Side-chain substitutions in a minibinder against a YCII-related protein

The target is a YCII-related domain-containing protein from Pseudomonadota.

Target sequence: MHSSNWREVMRYFSTFVPDQKTNPLHKPTGAEQEAMGKFVAESIARGEFISGGGFLPLNHGCIVRRTNGKAQVIDGPYVESKELVGGFAMLEYPTREAAIEGAKRFLEVAGDGECVTYAIMSEEECNDAQAAAA

Starting binder sequence: SRRRRRRRRAALSALTGGSPFLEQPLDNPEGVRELIEIFERAAEEGRFTPRAERFYRALEEFLEELES

Predicted starting complex, target first:
Amino acid sequence: MHSSNWREVMRYFSTFVPDQKTNPLHKPTGAEQEAMGKFVAESIARGEFISGGGFLPLNHGCIVRRTNGKAQVIDGPYVESKELVGGFAMLEYPTREAAIEGAKRFLEVAGDGECVTYAIMSEEECNDAQAAAA
Amino acid sequence: SRRRRRRRRAALSALTGGSPFLEQPLDNPEGVRELIEIFERAAEEGRFTPRAERFYRALEEFLEELES
Repeated sequence: MHSSNWREVMRYFSTFVPDQKTNPLHKPTGAEQEAMGKFVAESIARGEFISGGGFLPLNHGCIVRRTNGKAQVIDGPYVESKELVGGFAMLEYPTREAAIEGAKRFLEVAGDGECVTYAIMSEEECNDAQAAAA
Repeated sequence: SRRRRRRRRAALSALTGGSPFLEQPLDNPEGVRELIEIFERAAEEGRFTPRAERFYRALEEFLEELES
């Protein structure tokens, strides 16, 4: 048996930050909504897209910071951040290389910006990490 | 009926964790047919996972409600 510890897919969490100068956040046009919808449908059809969405401005959210054991809530209106996360997705790909190609395809639709894509530990990897720490 | 249509649309939303990206295409039968064609092409390419199949079936059921 040549089978090993491989998995058919790995799960990823990705964020998109549009380039502030060349692709600032804006209310999407009907054409932009249609293009993104088709892209997402294609991603679902390929088994790659699990879920995703956009973010409202941070003044609809919150920042909670814990410093020296004490929690502080930082409510809006917020000081404007230089980095604005525009959207997120939960994804599945068989390899890191496939995830890179997926991000490239996404950027062709979404425009200039940056995707930061995190590989999510499997349940087995989480269990192994706990065992090693013991 | 309107209740059945709402139920079918909610099923599609649930399959993507409530993702908003497909709302516009789902507003009319033509948009839904375009999505179905995307899935049919994927099936021809041999990349049809169980998740893709469940979504495809939900699209077909939704289209039937829109056209009834």

All structures and binding effects described here are computed, not measured, and may be mistaken.

The first variant changes the binder by p.Phe48Met in a loop and p.Ala52Thr in helix 4, and its predicted affinity is lower. Originally, Ala52 rests against target Ala45, which Phe48 only grazes. The variant cannot be placed reliably, so the contacts offer no explanation. The starting design remains the running best.

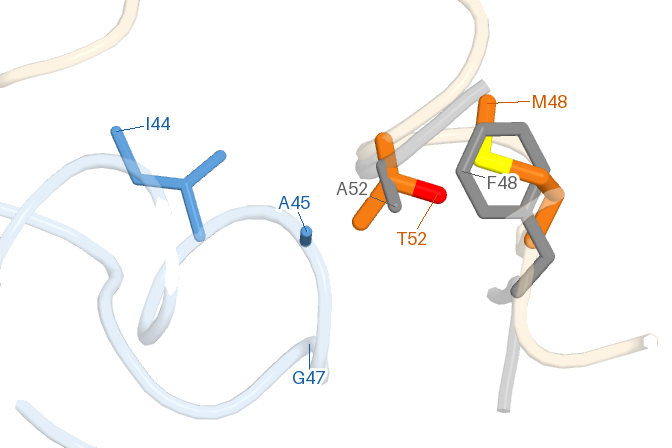
Binder p.Ala52Thr and p.Phe48Met beside target Ile44, Ala45 and Gly47, with old side chains gray, new ones orange and target residues blue. Throughout, dashed lines are the polar contacts of just the one model drawn; some don't hold up in repeat predictions, and the text doesn't count them.

Combining p.Leu22Tyr in helix 2 with p.Phe39Gln in helix 3 is disfavored by the calculation. Binder position 22 trades target Gly37 and Val40 for Met36. Gln39 hydrogen-bonds to the backbone of target Ala41 but loses the phenyl ring's contact with Ile44. The binder shifts and gives up contacts with target Phe49 and Gly52. Either substitution could be responsible, and neither is kept.

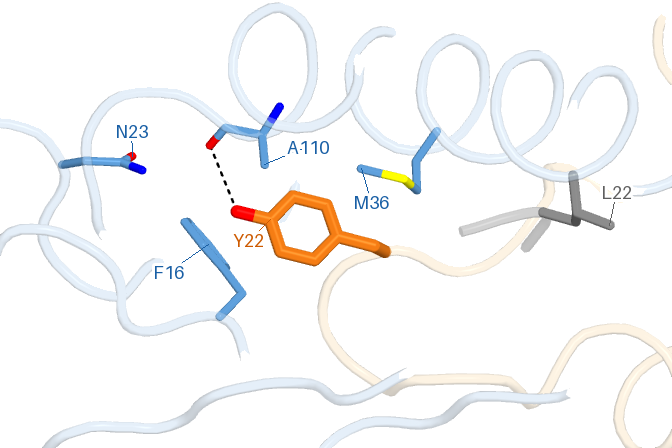
Binder p.Leu22Tyr, with the old binder overlaid on the new pose, among target Phe16, Asn23, Met36 and Ala110.

The loop substitution p.Arg47Pro is predicted to be helpful. Binder Arg47 lies against target Arg46, bringing positive charges together, whereas proline makes no lasting target contact. Relief of that repulsion is a plausible cause, and proline may also stiffen the loop. This variant becomes the running best.

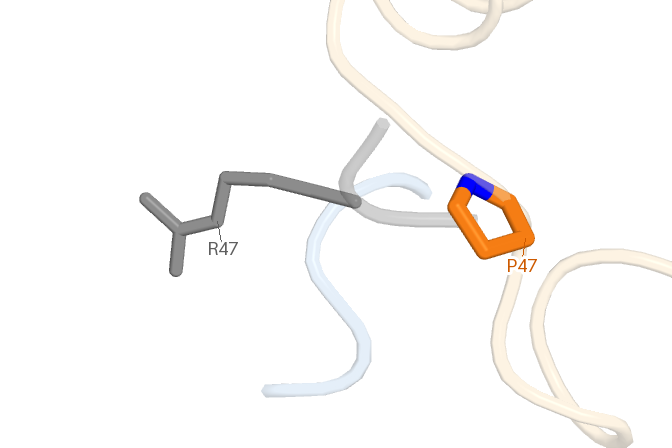
Binder p.Arg47Pro, with the old binder overlaid on the new pose and no target residue near enough to draw.

With p.Ser19His in a loop and p.Ile38Lys in helix 3, predicted affinity is much lower. Binder Ser19 normally touches target Phe49 and hydrogen-bonds to the Gly52 backbone, while Ile38 lies across target Lys38, Ala41 and Glu42. No dependable pose emerges. Crowding by histidine or a misplaced lysine charge is conceivable, and the pair is dropped.

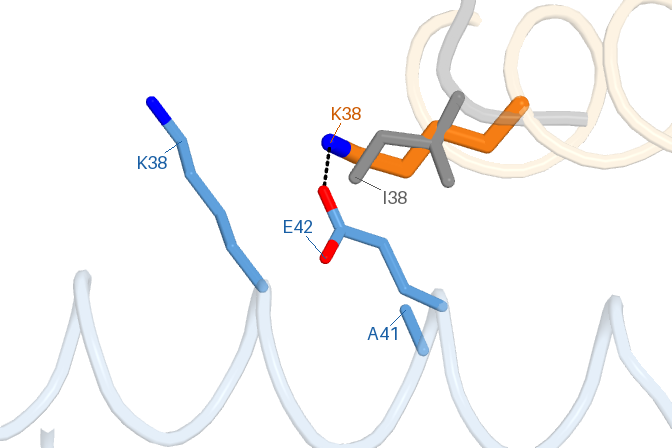
Binder p.Ile38Lys near target Lys38, Ala41 and Glu42.

In helix 4, p.Arg51Lys is predicted to be harmful and is rejected. Binder Arg51 forms a salt bridge with target Glu92, despite sitting near target Arg11. Lysine instead hydrogen-bonds to the backbone of target Ile50, and binder Thr49 loses target Gly47. Positive charge alone seems insufficient, perhaps because arginine's reach and broad guanidinium group matter.

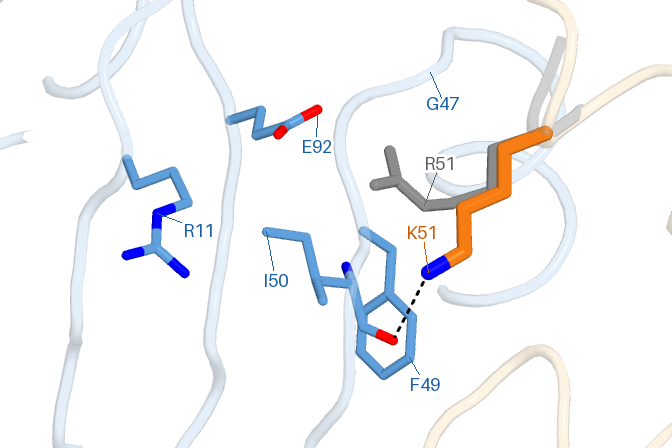
Binder p.Arg51Lys with target Arg11, Gly47, Phe49, Ile50 and Glu92.

The calculation strongly disfavors p.Ser19Ala together with p.Gln24Pro in helix 2. Binder Ala19 lacks serine's hydroxyl and loses both the hydrogen bond to target Gly52 and the contact with Phe49. Pro24 meets target Gln33, which glutamine only brushes, but binder Phe21 leaves target Gly53. The missing bond and a proline-distorted helix are both candidate causes. The running best stands.

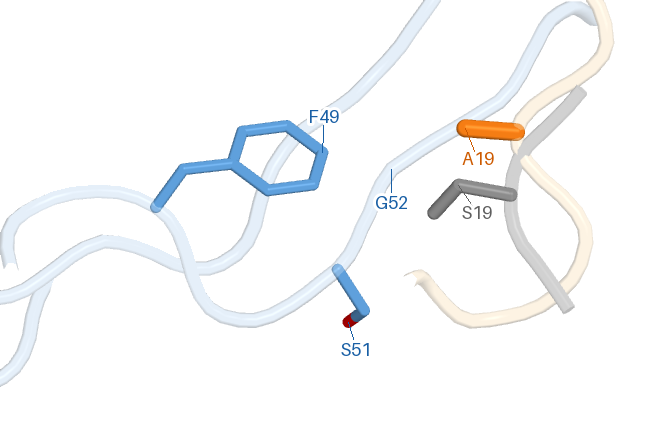
Binder p.Ser19Ala beside target Phe49, Ser51 and Gly52.

Predicted affinity is higher with p.Glu34Arg and p.Ala42Val, both in helix 3. Binder Glu34 sits near target Glu34 and pairs with target Lys38; arginine gives up both the repulsion and the attraction. Valine extends alanine's marginal touch into contact with target Ala45 and Arg46, and binder Glu45 gains a salt bridge to that arginine. Better filling may help, although the substitutions cannot be judged separately. Both enter the running best.

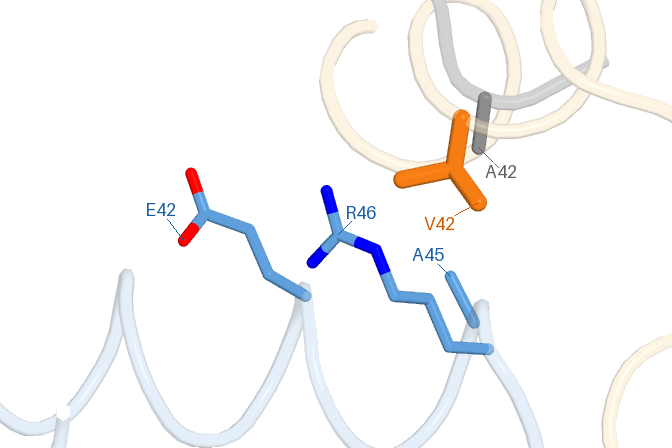
Binder p.Ala42Val with target Glu42, Ala45 and Arg46.

On its own, p.Phe39Val is predicted to be very harmful. Binder Phe39 spans Ala41, Ile44 and Ala45 on a target helix, while valine reaches only Ala45. The hydrogen bond from binder Ser19 to target Gly52 also disappears. The ring probably covers this nonpolar patch and steadies the wider interface, and it is retained.

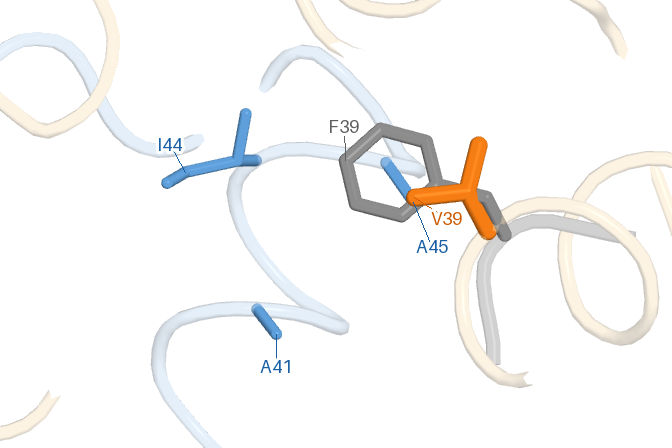
Binder p.Phe39Val facing target Ala41, Ile44 and Ala45.

Shortening an acid in helix 3 by p.Glu45Asp is predicted to be harmless, with essentially no change. Binder Glu45 forms a salt bridge with target Arg46 that aspartate does not maintain. The bridge apparently contributes little, as is common for ion pairs exposed to water. The running best keeps glutamate.

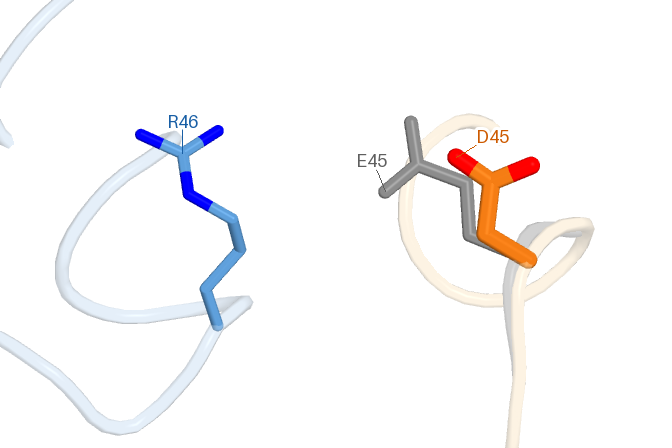
Binder p.Glu45Asp near target Arg46.

Predicted affinity is much lower for p.Ile38Ala. Binder Ile38 covers target Ala41 and the stems of Lys38 and Glu42, whereas alanine scarcely reaches Ala41 and Glu42. New salt bridges, from binder Arg34 and Arg41 to target Glu34 and Glu42 respectively, do not compensate. Nonpolar coverage seems more valuable here, and isoleucine stays.

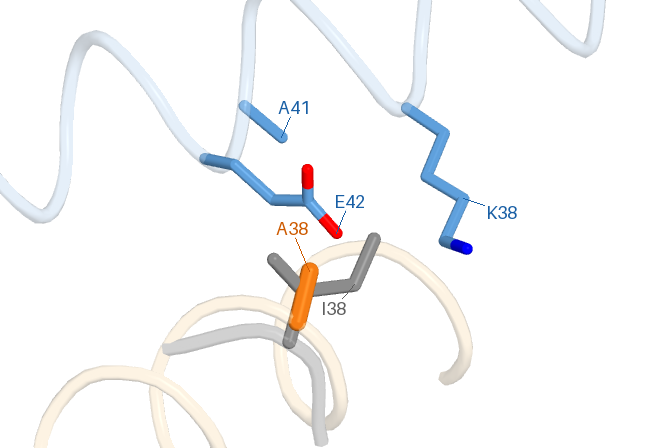
Binder p.Ile38Ala opposite target Lys38, Ala41 and Glu42.

The helix 3 pair p.Leu35Met and p.Phe39Tyr is strongly disfavored by the calculation and is discarded. Binder Leu35 only skims target Ala41, while Phe39 covers the patch around it. Tyrosine's hydroxyl may suit that nonpolar surface poorly, but the pose is too uncertain to show this, and methionine may contribute.

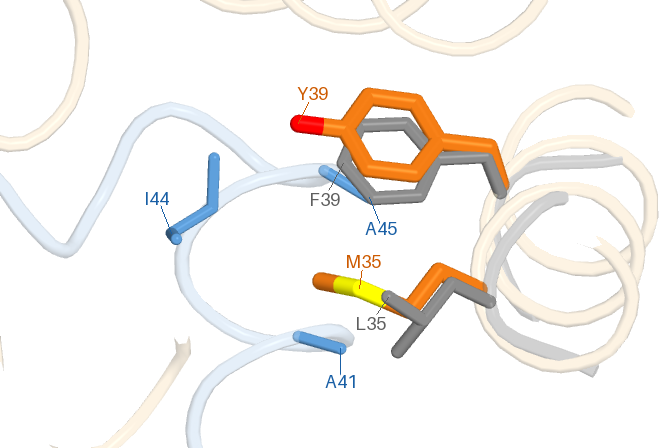
Binder p.Phe39Tyr and p.Leu35Met near target Ala41, Ile44 and Ala45.

Replacing aromatic rings through p.Phe48Leu in the loop and p.Phe55Ile in helix 4 is predicted to be very harmful. Binder position 48 stays marginal to target Ala45, but Ile55 hardly reaches target Ile44, which Phe55 contacts directly. Binder Thr16 and Phe21 also lose target Phe49. The rings may support the binder's fold as well as its interface, and both are preserved.

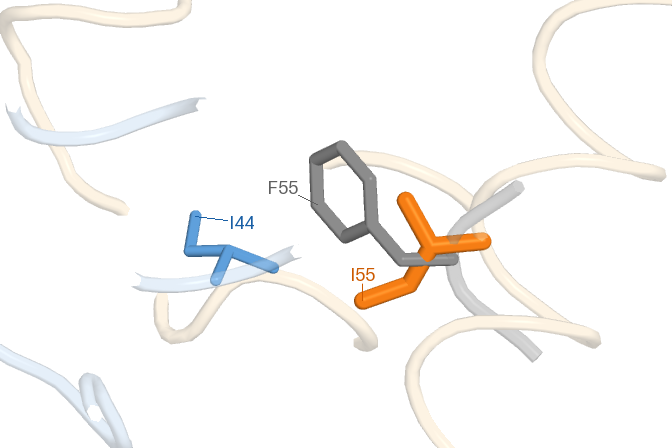
Binder p.Phe55Ile beside target Ile44.

The calculation favors p.Pro25Leu in helix 2 combined with p.Arg34Asp. Neither outgoing residue has a stable target contact. Binder Leu25 now lies against target Gly37 and Lys38, and Asp34 forms a salt bridge with that lysine despite the nearby target Glu34. Binder Gln24 also gains a hydrogen bond to the backbone of target Gly30. The wider footprint may explain the result, though neither substitution is isolated. This is the new running best.

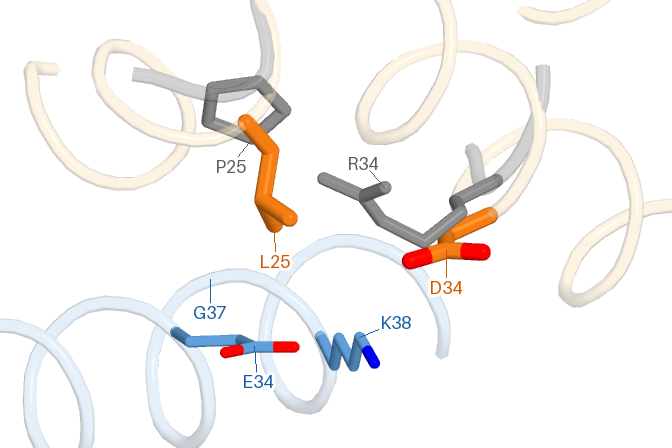
Binder p.Pro25Leu and p.Arg34Asp with target Glu34, Gly37 and Lys38.

When p.Ile38Ala accompanies p.Arg51Tyr, predicted affinity is much lower. Binder Ala38 keeps target Glu42 but loses Lys38 and Ala41. Binder Arg51, which by now lies against target Ile50 without its Glu92 bridge, gives way to a tyrosine with no persistent contact. The earlier alanine result suggests that position 38 could account for much of the loss. Neither change is adopted.

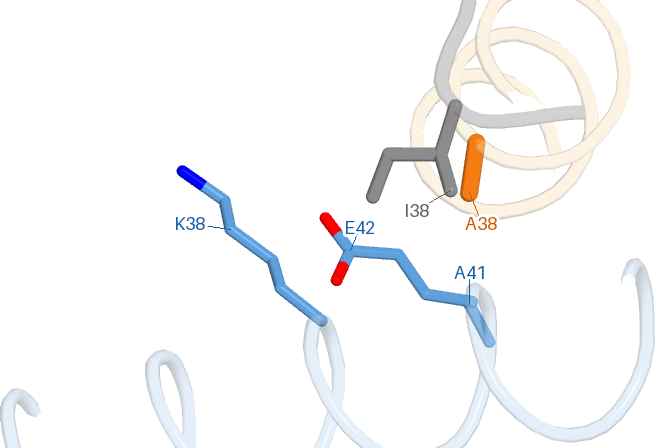
Binder p.Ile38Ala near target Lys38, Ala41 and Glu42.

Pairing p.Arg51Tyr with p.Phe39Leu is predicted to be very harmful. Binder Leu39 holds target Ala41 and Ala45 but misses Ile44, which Tyr51 now touches in place of Ile50. Binder Thr16 and Ser19 both leave target Phe49. Leucine may be too small, as valine seems to be, though tyrosine's share is unknown. The running best is unchanged.

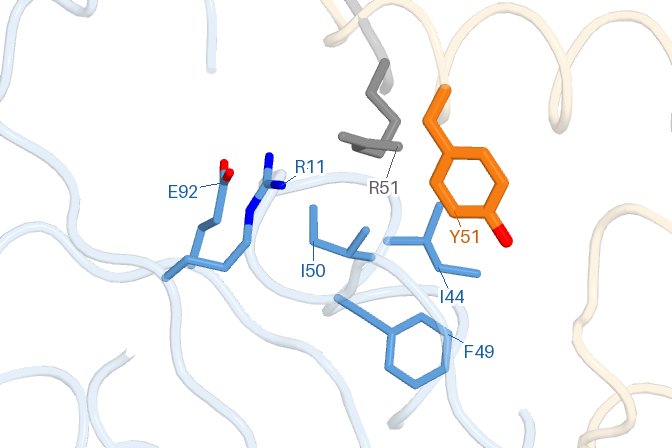
Binder p.Arg51Tyr among target Arg11, Ile44, Phe49, Ile50 and Glu92.

Enlarging the side chain by p.Ile38Tyr is disfavored by the calculation. Binder Tyr38 reaches target Glu42 and Ala45 and hydrogen-bonds to Arg46, but abandons isoleucine's contacts with Lys38 and Ala41. Binder Pro20 also leaves target Gly53. Fit appears to matter more than bulk, so the variant is set aside.

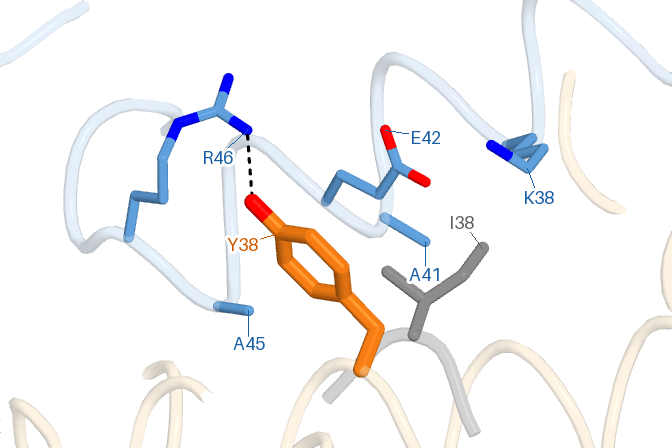
Binder p.Ile38Tyr with target Lys38, Ala41, Glu42, Ala45 and Arg46.

In helix 4, p.Arg51Glu with p.Ala52Pro gives lower predicted affinity. Binder Glu51 removes the positive charge near target Arg11, but forms no lasting partnership with it and loses Ile50. Pro52 keeps alanine's contact with target Ala45, yet may strain the helix. Binder Thr16 loses target Ile44 and Phe49. The cause is unresolved, and neither substitution is carried forward.

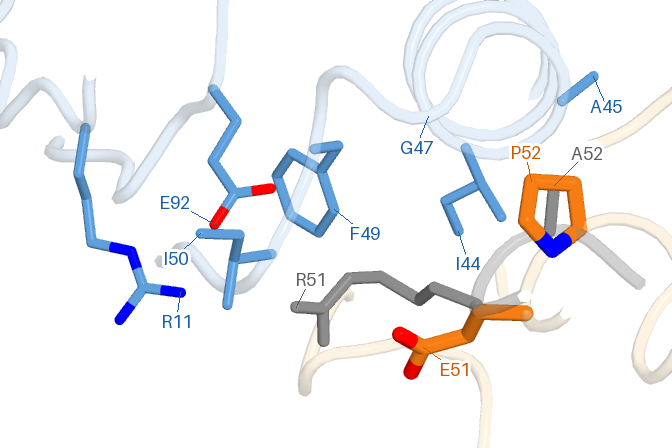
Binder p.Ala52Pro and p.Arg51Glu near target Arg11, Ile44, Ala45, Gly47, Phe49, Ile50 and Glu92.

The combination of p.Phe21Ile in helix 2 and p.Ile38Phe is predicted to be very harmful and is rejected. Binder Phe21 lies among target Met36, Val40, Phe49, Gly52 and Gly53, of which isoleucine retains only Val40. Phe38, like tyrosine, reaches target Glu42 and Ala45 while missing Lys38 and Ala41. An underfilled pocket and a poorly seated ring may both contribute.

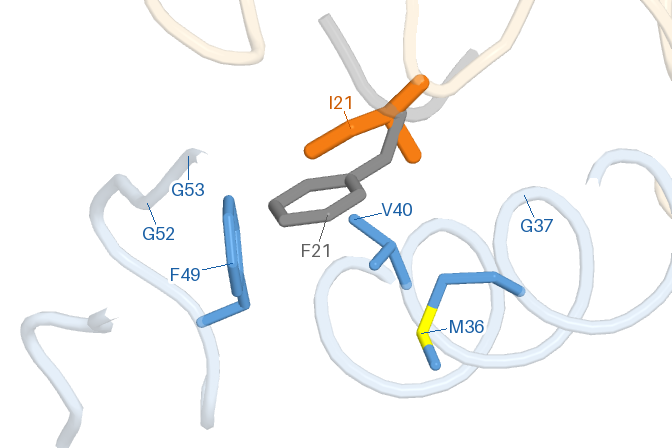
Binder p.Phe21Ile with target Met36, Gly37, Val40, Phe49, Gly52 and Gly53.

The best design overall carries p.Pro25Leu, p.Glu34Asp, p.Ala42Val and p.Arg47Pro relative to the start. Its predicted affinity is much higher, and its interface is modelled with confidence.

Final binder sequence: SRRRRRRRRAALSALTGGSPFLEQLLDNPEGVRDLIEIFERVAEEGPFTPRAERFYRALEEFLEELES

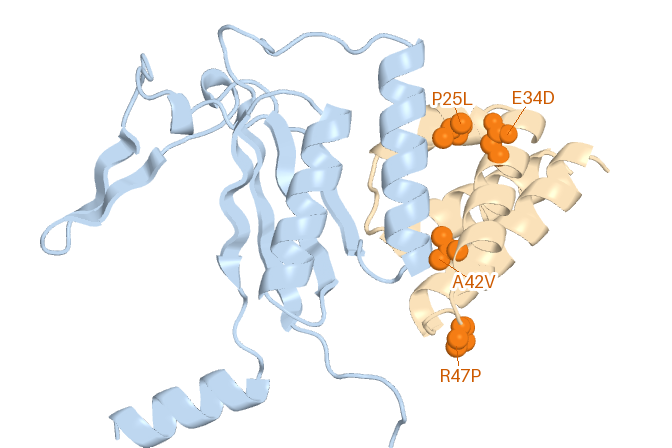
The whole final complex, with the target pale blue, the binder pale orange and side chains that differ from the start as orange spheres.

For this target, the predictions favor well-fitted nonpolar side chains along the helix bearing Ala41, Ile44 and Ala45. The clearest evidence is for binder Phe39, where valine falls short, and Ile38, where both alanine and tyrosine fare worse. Paired substitutions lend less direct support to binder Phe21 in the pocket by target Phe49, Phe55 against target Ile44, and Ser19 as a small hydrogen-bonding partner for the target Gly52 backbone. They also favor extending the binder's footprint with Leu25 and Val42, alongside Asp34 facing target Lys38.

Charge matters selectively in the predictions. They favor proline over arginine at binder position 47, near target Arg46, and arginine over lysine at position 51, while accepting either acid at position 45. They weigh against shrinking the central hydrophobic side chains or trading their fit for extra salt bridges and hydrogen bonds.